# Reading a Designed Interface on CutA1, One Substitution at a Time

The target is a CutA1 divalent ion tolerance protein from the Patescibacteria group.

Target sequence: MVFVYTTCESMEDAKRLGELIIKRKIGACVEFWPTYSCYNWREEYKCVSQAMLLITTFESKLEDVNTIISENHTYSVPMIAGVDIRRINHPYKEWMTEVIH

Starting binder sequence: GEEEEEEEITAEIARLKAERRRLNREYAEEQGEDTNDPEIAFAIANGAPPDALPSEMYKQSDSPLAQRIISVPERLRAALIARQQ

The two are predicted to dock like this:
């Protein structure tokens, strides 16, 4: 089981991508929230307003999630990061098996 | 039919992504950027820096190319929404 993180240009874009993931039944739940991304660009420190999208899904859906996000993202090369869930409570996992196809 | 409409929108999305890449290259050249600089080469090859918002970097520029670049994300988003529906 995995969390998939991707950064989006706005809360509206995060909501749009999250809806697509849920409607295609390749993620059980999505959450999104405002964030800042800070990095050096051309030796200048930048901070920009973005949104984080979190997708809870099974490892077997990672390729599908990556494809859907890549094809529907406004960024050319979005960060799409999978993080292993060491443990999740059993009733939640059972619910996930019902909603992910 | 419906398949032809989706193919047309997908082609438009591809054209918009290519336009963004081309405009980013032209802007980098206009600014005298070193195309061997890894950050610039990445932006040119991929159409934007990773997880960067080129529109935020270009909003304060008076370059005509920057104004064209700023418009592409909105047009791309509109096409993506249309295909999604």
């Amino acid at each position: 089981m995995v969390f998939v993180y991707t950064t989006c240009e706005s809360m509206e874009d995060a909501k749009r991508l999250g809806e697509l993931i849920i409607k295609r039944k390749i993620g059980a739940c999505v959450e999104f929230w405002p964030t800042y991304s800070c990095y050096n660009w051309r030796e200048e420190y930048k901070c920009v307003s973005q949104a984080m999208l979190l997708i809870t899904t099974f490892e077997s859906k990672l390729e599908d999630v990556n494809t859907i996000i890549s094809e529907n993202h406004t960024y050319s090369v979005p960060m799409i990061a999978g993080v292993d869930i060491r443990r999740i409570n059993h009733p939640y996992k059972e619910w996930m098996t019902e909603v992910i196809h | 039919g419906e398949e032809e409409e989706e193919e047309e929108i997908t082609a438009e999305i591809a054209r918009l992504k290519a336009e963004r890449r081309r405009l980013n290259r032209e802007y980098a050249e206009e600014q005298g950027e070193d195309t061997n600089d890894p950050e610039i080469a990445f932006a040119i090859a991929n159409g934007a820096p990773p997880d960067a918002l080129p529109s935020e970097m270009y909003k304060q520029s008076d370059s005509p190319l920057a104004q064209r670049i700023i418009s592409v994300p909105e047009r791309l988003r509109a096409a993506l929404i249309a295909r999604q529906q």

Every structure and every outcome below is computed, not measured: these are model predictions of how well the binder holds the target, not laboratory results.

## Helices 2 and 3 against the target's strands and loops

Do E to N at position 39, N to K at position 46 and R to M at position 83 together make the binder–target association less stable?

Prediction: No, stability is about the same. In the starting design, E39 on helix 2 rests against the target's W41 and its side chain hydrogen-bonds to the backbone of R42. N46, in the following loop, uses its own backbone to hydrogen-bond S76 and sits against V77. R83 on helix 4 hydrogen-bonds to N72 and to the backbone of E71. The model gives no dependable placement for the new side chains, so the contacts can't explain the level result. The starting design stays as the parent.

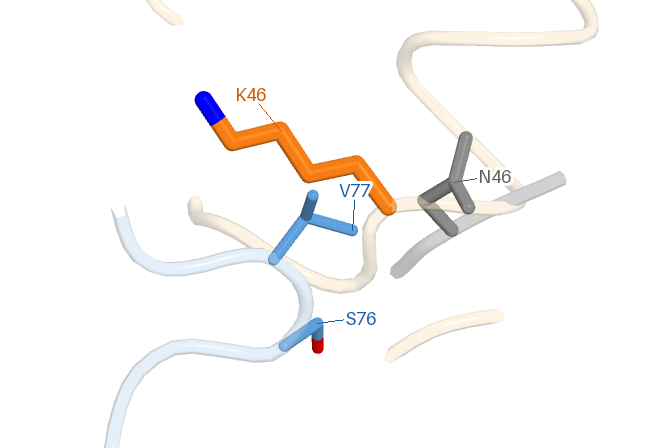
N to K at position 46, with the old side chain in gray, the new one in orange and the target's S76 and V77 in blue, laid onto the parent's pose. Only one of the repeated predictions is pictured each time, with dashes for its possible hydrogen bonds; a bond that most other predictions lack is treated as absent in the text.

Characterise the binding outcome of D to A at position 51.

Prediction: Improved binding. D51, on helix 3, starts with a side-chain hydrogen bond to the target's T7, another to the backbone of M79, and a backbone hydrogen bond to Q50. A51 gives these up and sits against W41 instead, while the whole pose shifts. Elsewhere, K17 now reaches the backbone of H73, R20 forms a salt bridge with E9, and P50's backbone bonds to Y39. A small nonpolar side chain probably suits the broad aromatic face of W41 better than a charged one. A51 is carried forward in the new parent.

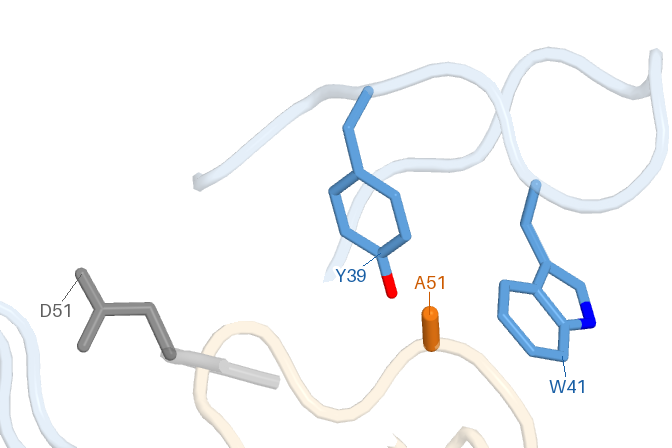
D to A at position 51, with the target's Y39 and W41, the old binder laid onto the new pose.

Assess whether E to R at position 33, F to E at position 42 and A to P at position 48 together damage binding to the target.

Prediction: They do; binding suffers badly. In the parent, E33 sits in a loop and pairs its negative charge with the target's R42. F42, on helix 2, lies against V77. A48, in the loop before helix 3, touches Y75 and shares a backbone-to-backbone hydrogen bond with V77. The candidate's structure is too uncertain to show what replaces these. One likely problem is charge, since R33 would bring a positive group towards the positive R42, but the trial can't divide the blame among the three. The parent is unchanged.

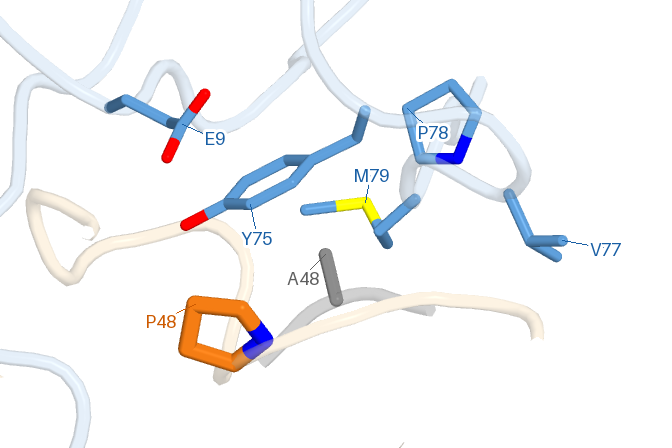
A to P at position 48, with the target's E9, Y75, V77, P78 and M79, laid onto the parent's pose.

## The binder's loop near R42

True or false: D to M at position 37 would cost the binder some of its binding to the target.

Prediction: True, binding is lost. D37, in the loop leading into helix 2, forms a salt bridge with the target's R42. M37 has no charge to offer and makes no lasting contact with the target. The pose shifts too: K17 loses the backbone of H73, R20 loses E9, and I40 comes away from W41. There are new contacts, including a salt bridge from R77 to E9, but they don't make up the difference. Losing the negative partner for R42 is the likeliest cause. The A51 design remains the parent.

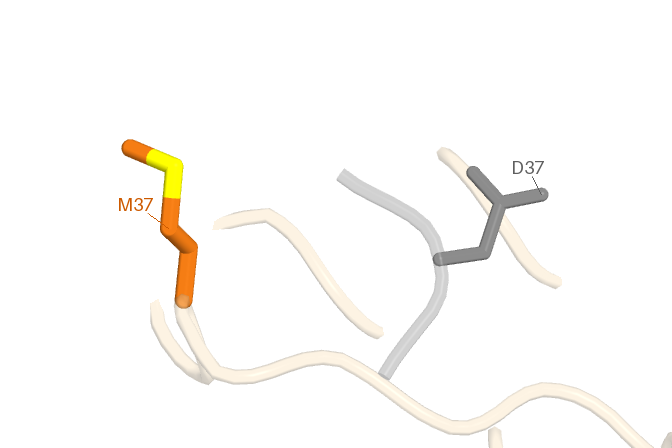
D to M at position 37, the old binder laid onto the new pose, with no target residue close enough to be drawn.

Quick sanity check on R to F at position 20, E to L at position 33 and P to A at position 50, made together: gain, loss, or wash?

Prediction: Loss. R20, on helix 1, holds the target's E9 through a salt bridge and also hydrogen-bonds to the backbone of T74; F20 keeps neither. L33 only grazes R42, where E33 had a salt bridge. P50, at the start of helix 3, bonds to Y39 through its backbone and rests against V48 and Y75, whereas A50 has just a light touch on Y39. Uncharged side chains can't replace the two lost salt bridges, which may account for part of the drop, but no single substitution can be held responsible. The parent stands.

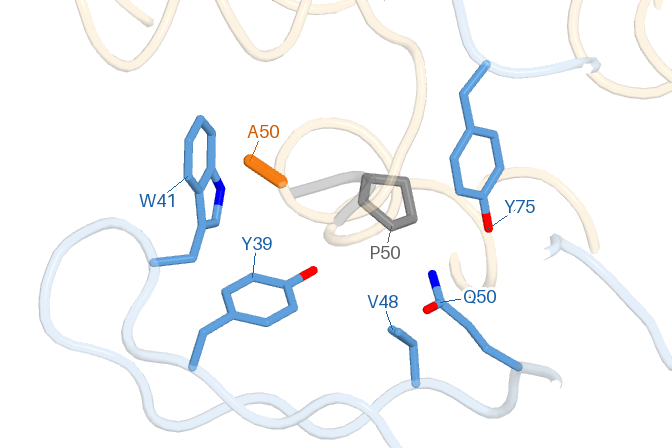
P to A at position 50, with the target's Y39, W41, V48, Q50 and Y75.

## Helix 2 and the loop after it

Determine whether binding rises after A to I at position 45.

Prediction: No, it falls, and by a wide margin. A45 lies near the end of helix 2, where it makes only light contact with the target's S76 and V77. With isoleucine there, the model no longer settles on a trustworthy arrangement, so there are no new contacts to compare. The plausible reading is size: isoleucine is much bulkier than alanine, and there may be little room for it. Alanine stays in the parent.

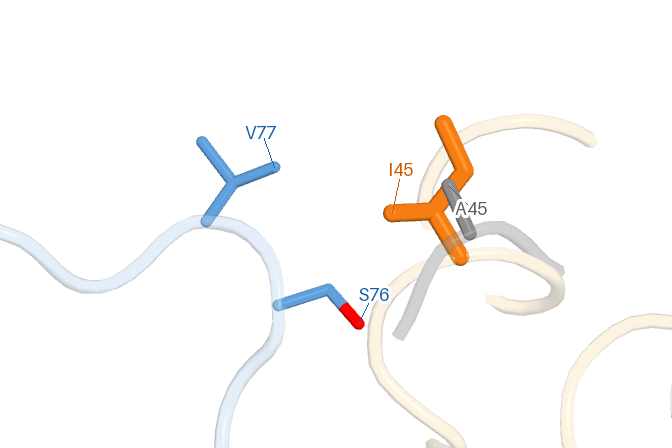
A to I at position 45, with the target's S76 and V77.

Does I to R at position 40 make the binder–target association less stable?

Prediction: Yes, association becomes less stable. I40, on helix 2, lies against the target's W41 and R42. R40 finds no lasting place on the target, and the pose shifts around it. K17 and R20 lose their holds on H73 and E9, and A43 leaves W41, while R20 and N46 pick up contacts with S76. A positive side chain is probably unwelcome beside the positive R42. The parent keeps I40.

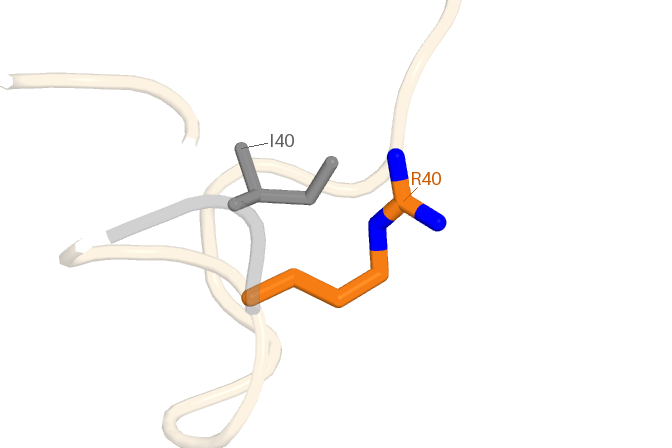
I to R at position 40, the old binder laid onto the new pose, with no target residue close enough to be drawn.

Characterise the binding outcome of A to M at position 48.

Prediction: Impaired binding. A48, in the loop between helices 2 and 3, sits against the target's Y75 and shares a backbone-to-backbone hydrogen bond with V77. The longer M48 makes only light contact with Y39 and Y75. Two nearby supports also go: P50's backbone bond to Y39 and A51's contact with W41. New hydrogen bonds from A45 to S76 and from N46 to the backbone of V77 don't compensate. The extra length probably disturbs a close-fitting loop. Alanine stays.

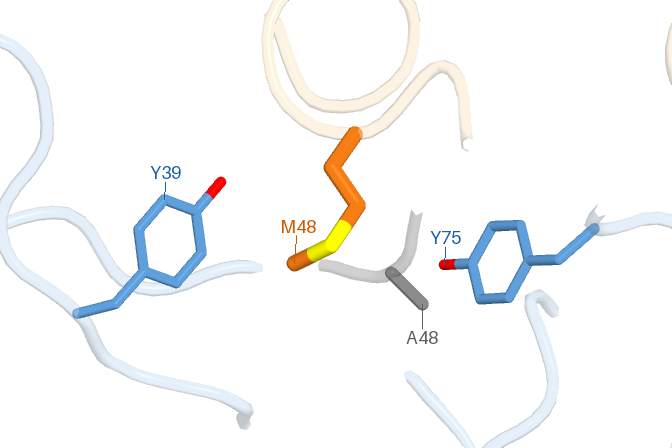
A to M at position 48, with the target's Y39 and Y75, the old binder laid onto the new pose.

## Helices 4 and 1

Assess whether R to E at position 77 damages binding to the target.

Prediction: It does; binding suffers. R77, on helix 4, lies along the target's E12 and D13 and forms a salt bridge with D13. E77 still sits against D13, but now two negative charges face each other. L80 gains a contact with T74, which isn't enough to offset the change. Repulsion in place of attraction is the natural inference. The parent keeps its arginine.

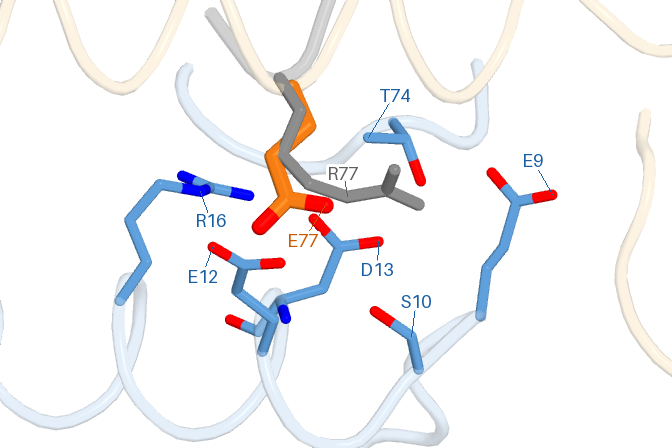
R to E at position 77, with the target's E9, S10, E12, D13, R16 and T74.

True or false: K to R at position 17 would cost the binder some of its binding to the target.

Prediction: True, and much of the binding is lost. K17, on helix 1, uses its side chain to hydrogen-bond to the backbone of the target's H73. Arginine carries the same charge, yet the model can't place this candidate reliably, so the contacts leave the size of the fall unexplained. Arginine's bulkier head group may fit poorly here. Lysine remains in the parent.

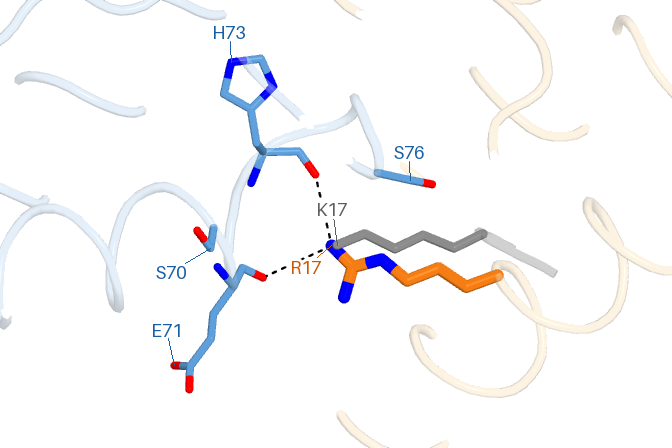
K to R at position 17, with the target's S70, E71, H73 and S76.

## Facing R42 and Y39

Quick sanity check on E to Y at position 33: gain, loss, or wash?

Prediction: Gain. The salt bridge between E33 and the target's R42 disappears, and Y33 lies against R42 instead. E39 also regains its side-chain hydrogen bond to the backbone of R42. There are costs: P50's backbone lets go of Y39, and A51 leaves W41. An aromatic ring can sit favourably beside a positive charge, which probably helps Y33 do more than replace the lost pairing. The new parent carries Y33 along with A51.

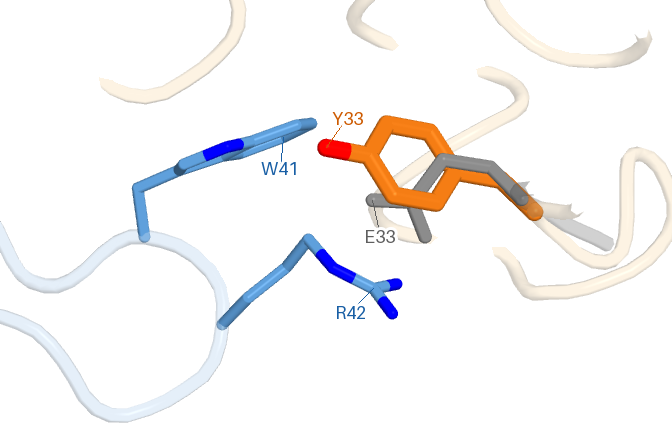
E to Y at position 33, with the target's W41 and R42.

Determine whether binding rises after P to F at position 49.

Prediction: No, it falls steeply. P49, at the start of helix 3, rests against the target's Y39. Phenylalanine might look like a good match for another aromatic residue, but the model offers no pose firm enough to show such a pairing. Its larger ring may simply be too big for the space that proline fills. The parent keeps P49.

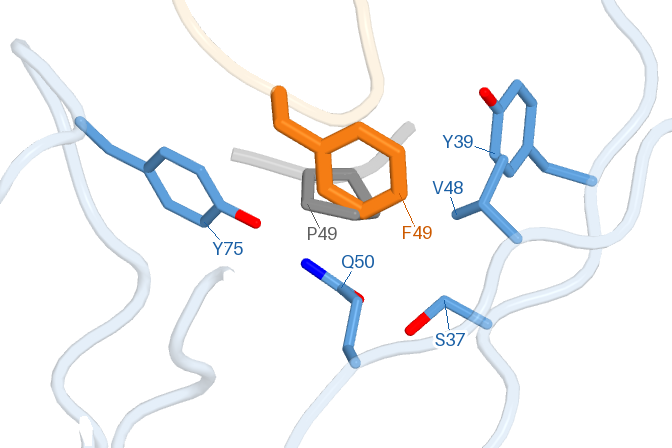
P to F at position 49, with the target's S37, Y39, V48, Q50 and Y75.

## From helix 1 across to helix 3

Does K to R at position 17, now tried in the parent with Y33, make the binder–target association less stable?

Prediction: Yes, association becomes less stable. This time the pose can be read. K17 hydrogen-bonds to the backbone of the target's S70 and H73; R17 keeps H73 but exchanges S70 for E71. Meanwhile, R21 loses its hydrogen bond to S76, and E39 loses the backbone of R42. The new side chain is well bonded itself, so the cost seems to fall on its surroundings, perhaps because arginine's head group is bulkier. K17 stays.

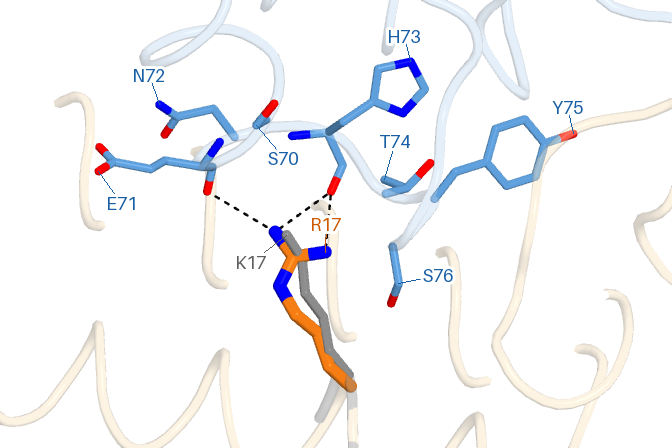
K to R at position 17, with the target's S70, E71, N72, H73, T74, Y75 and S76.

Characterise the binding outcome of A to P at position 45.

Prediction: Severely impaired binding. As before, A45 has only a light touch on the target's S76 and V77. The model can't commit to a structure with proline here, so there is no new contact to describe. Proline, like isoleucine, is larger than alanine, and both do badly at this position, which fits the idea of a tight spot. A45 is kept.

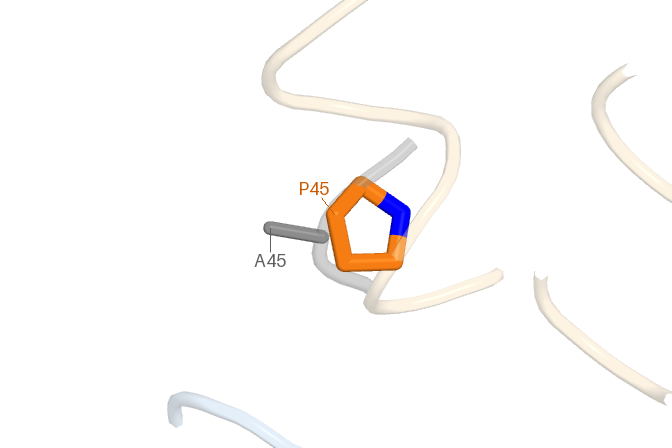
A to P at position 45, with no target residue close enough to be drawn.

Assess whether E to K at position 56 damages binding to the target.

Prediction: It does; binding suffers heavily. E56, on helix 3, has no lasting contact with the target in this parent, and the position of K56 can't be trusted. The substitution reverses the charge, but nothing in the contacts shows why that should matter so much. The result is best left unexplained. E56 stays in the parent.

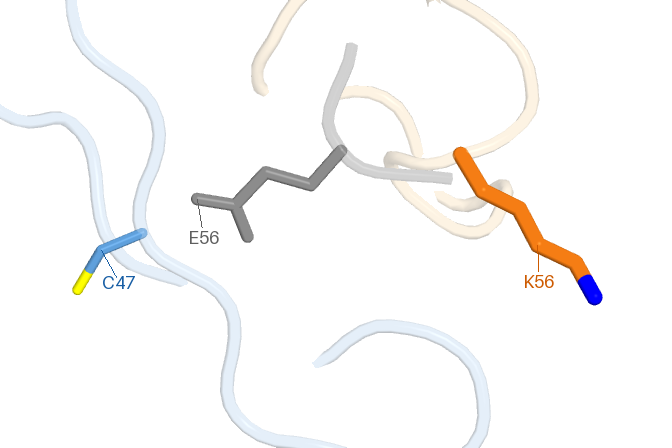
E to K at position 56, with the target's C47, laid onto the parent's pose.

True or false: E to S at position 39 would cost the binder some of its binding to the target.

Prediction: True, and the loss is large. E39, on helix 2, lies against the target's W41 and reaches the backbone of R42 with its side chain. S39 does neither. N46 rearranges its hydrogen bonds around T74, S76 and V77, and A48 loses its backbone pairing with V77. Serine is probably too short to cover the same ground. The parent retains E39.

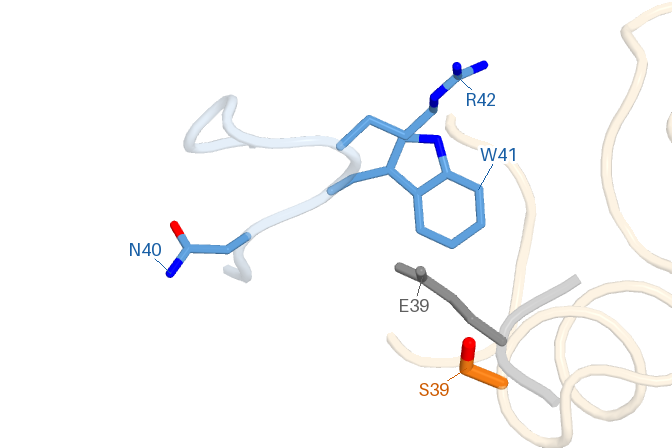
E to S at position 39, with the target's N40, W41 and R42.

## The Y39 patch and the helices beside it

Quick sanity check on I to V at position 40, P to N at position 50 and P to L at position 54, made together: gain, loss, or wash?

Prediction: Gain, and a large one. N50, on helix 3, hydrogen-bonds to the target's Y39 and lies against both Y39 and W41; P50 only rested against Y39. V40, on helix 2, touches W41 and R42 more lightly than I40 touched W41. L54 loses the contacts P54 had with Y39 and V48. Nearby, P49's backbone now bonds to Y39, and A52 meets V48 and Q50, while R77 drops a hydrogen bond to S10. Asparagine's polar side chain offers a plausible reason, but the three arrived together and the credit can't be divided. All three join Y33 and A51 in the new parent.

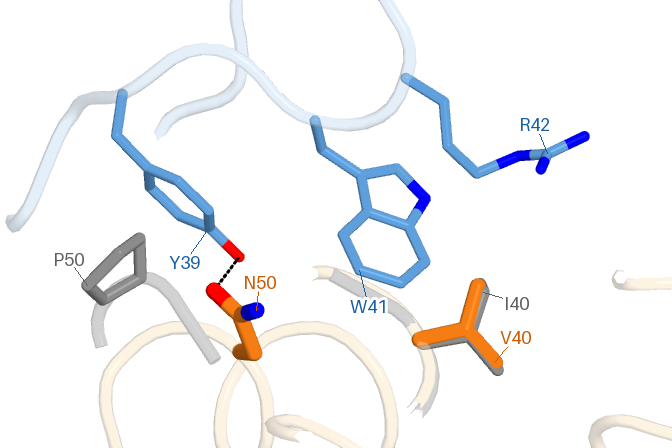
P to N at position 50 and I to V at position 40, with the target's Y39, W41 and R42, the old binder laid onto the new pose.

Determine whether binding rises after K to M at position 17.

Prediction: No, it stays flat. K17's hydrogen bond to the backbone of the target's H73 is gone, and M17 lies against T74 and S76 instead. Methionine is flexible and nonpolar, so its new contacts may roughly repay the lost bond. The parent keeps lysine.

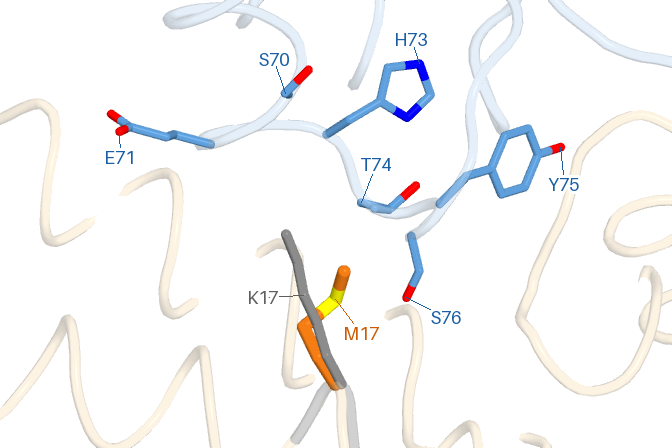
K to M at position 17, with the target's S70, E71, H73, T74, Y75 and S76.

Does L to G at position 80 make the binder–target association less stable?

Prediction: Yes, association becomes less stable. L80, on helix 4, covers the target's R16 and N72. Glycine has no side chain to do this, the likely root of the loss. Y33 also leaves W41, and E56 loses both V48 and the backbone of S49. A new contact between P73 and E9 is small recompense. L80 stays.

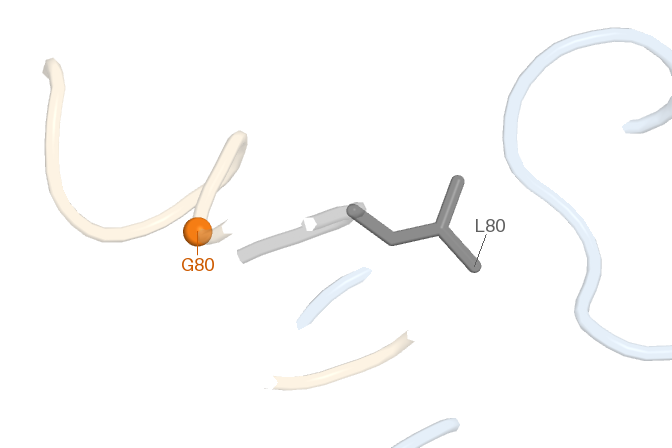
L to G at position 80, the old binder laid onto the new pose, with no target residue close enough to be drawn.

The best design overall is therefore the parent carrying Y33, V40, N50, A51 and L54, predicted to bind far better than the starting design.

Final binder sequence: GEEEEEEEITAEIARLKAERRRLNREYAEEQGYDTNDPEVAFAIANGAPNAALLSEMYKQSDSPLAQRIISVPERLRAALIARQQ

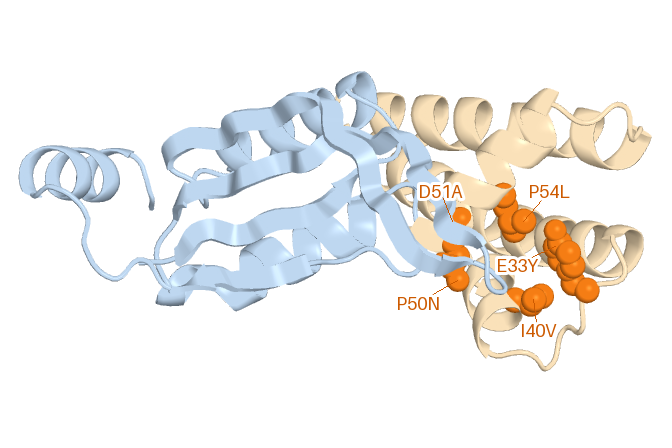
The whole final complex, with the target in pale blue, the binder in pale orange and the side chains that differ from the start as orange spheres.

## What this target wants from a binder

Around the target's W41 and R42, the predictions favor an aromatic side chain at position 33 and acidic ones at 37 and 39. Serine at 39 fares badly; asparagine there was tried only in a group that came out level. Arginine at 40 is disfavored, while valine has been seen only within the winning trio.

Along Y39, proline at 49 looks worth keeping, and asparagine at 50 is promising but not proven on its own, as is leucine at 54. Alanine beats aspartate at 51. Near S76 and V77, position 45 should stay small, and alanine also looks best at 48.

On the helical side, the predictions favor a positive charge at 77, facing E12 and D13, and a greasy side chain at 80, over R16 and N72. Position 17 accepts lysine or methionine but not arginine. Glutamate at 56 is worth preserving, though the reason is unclear.

What to avoid follows from this: like charges facing each other, bulk where the binder comes in close, and bare gaps where a side chain was covering the target.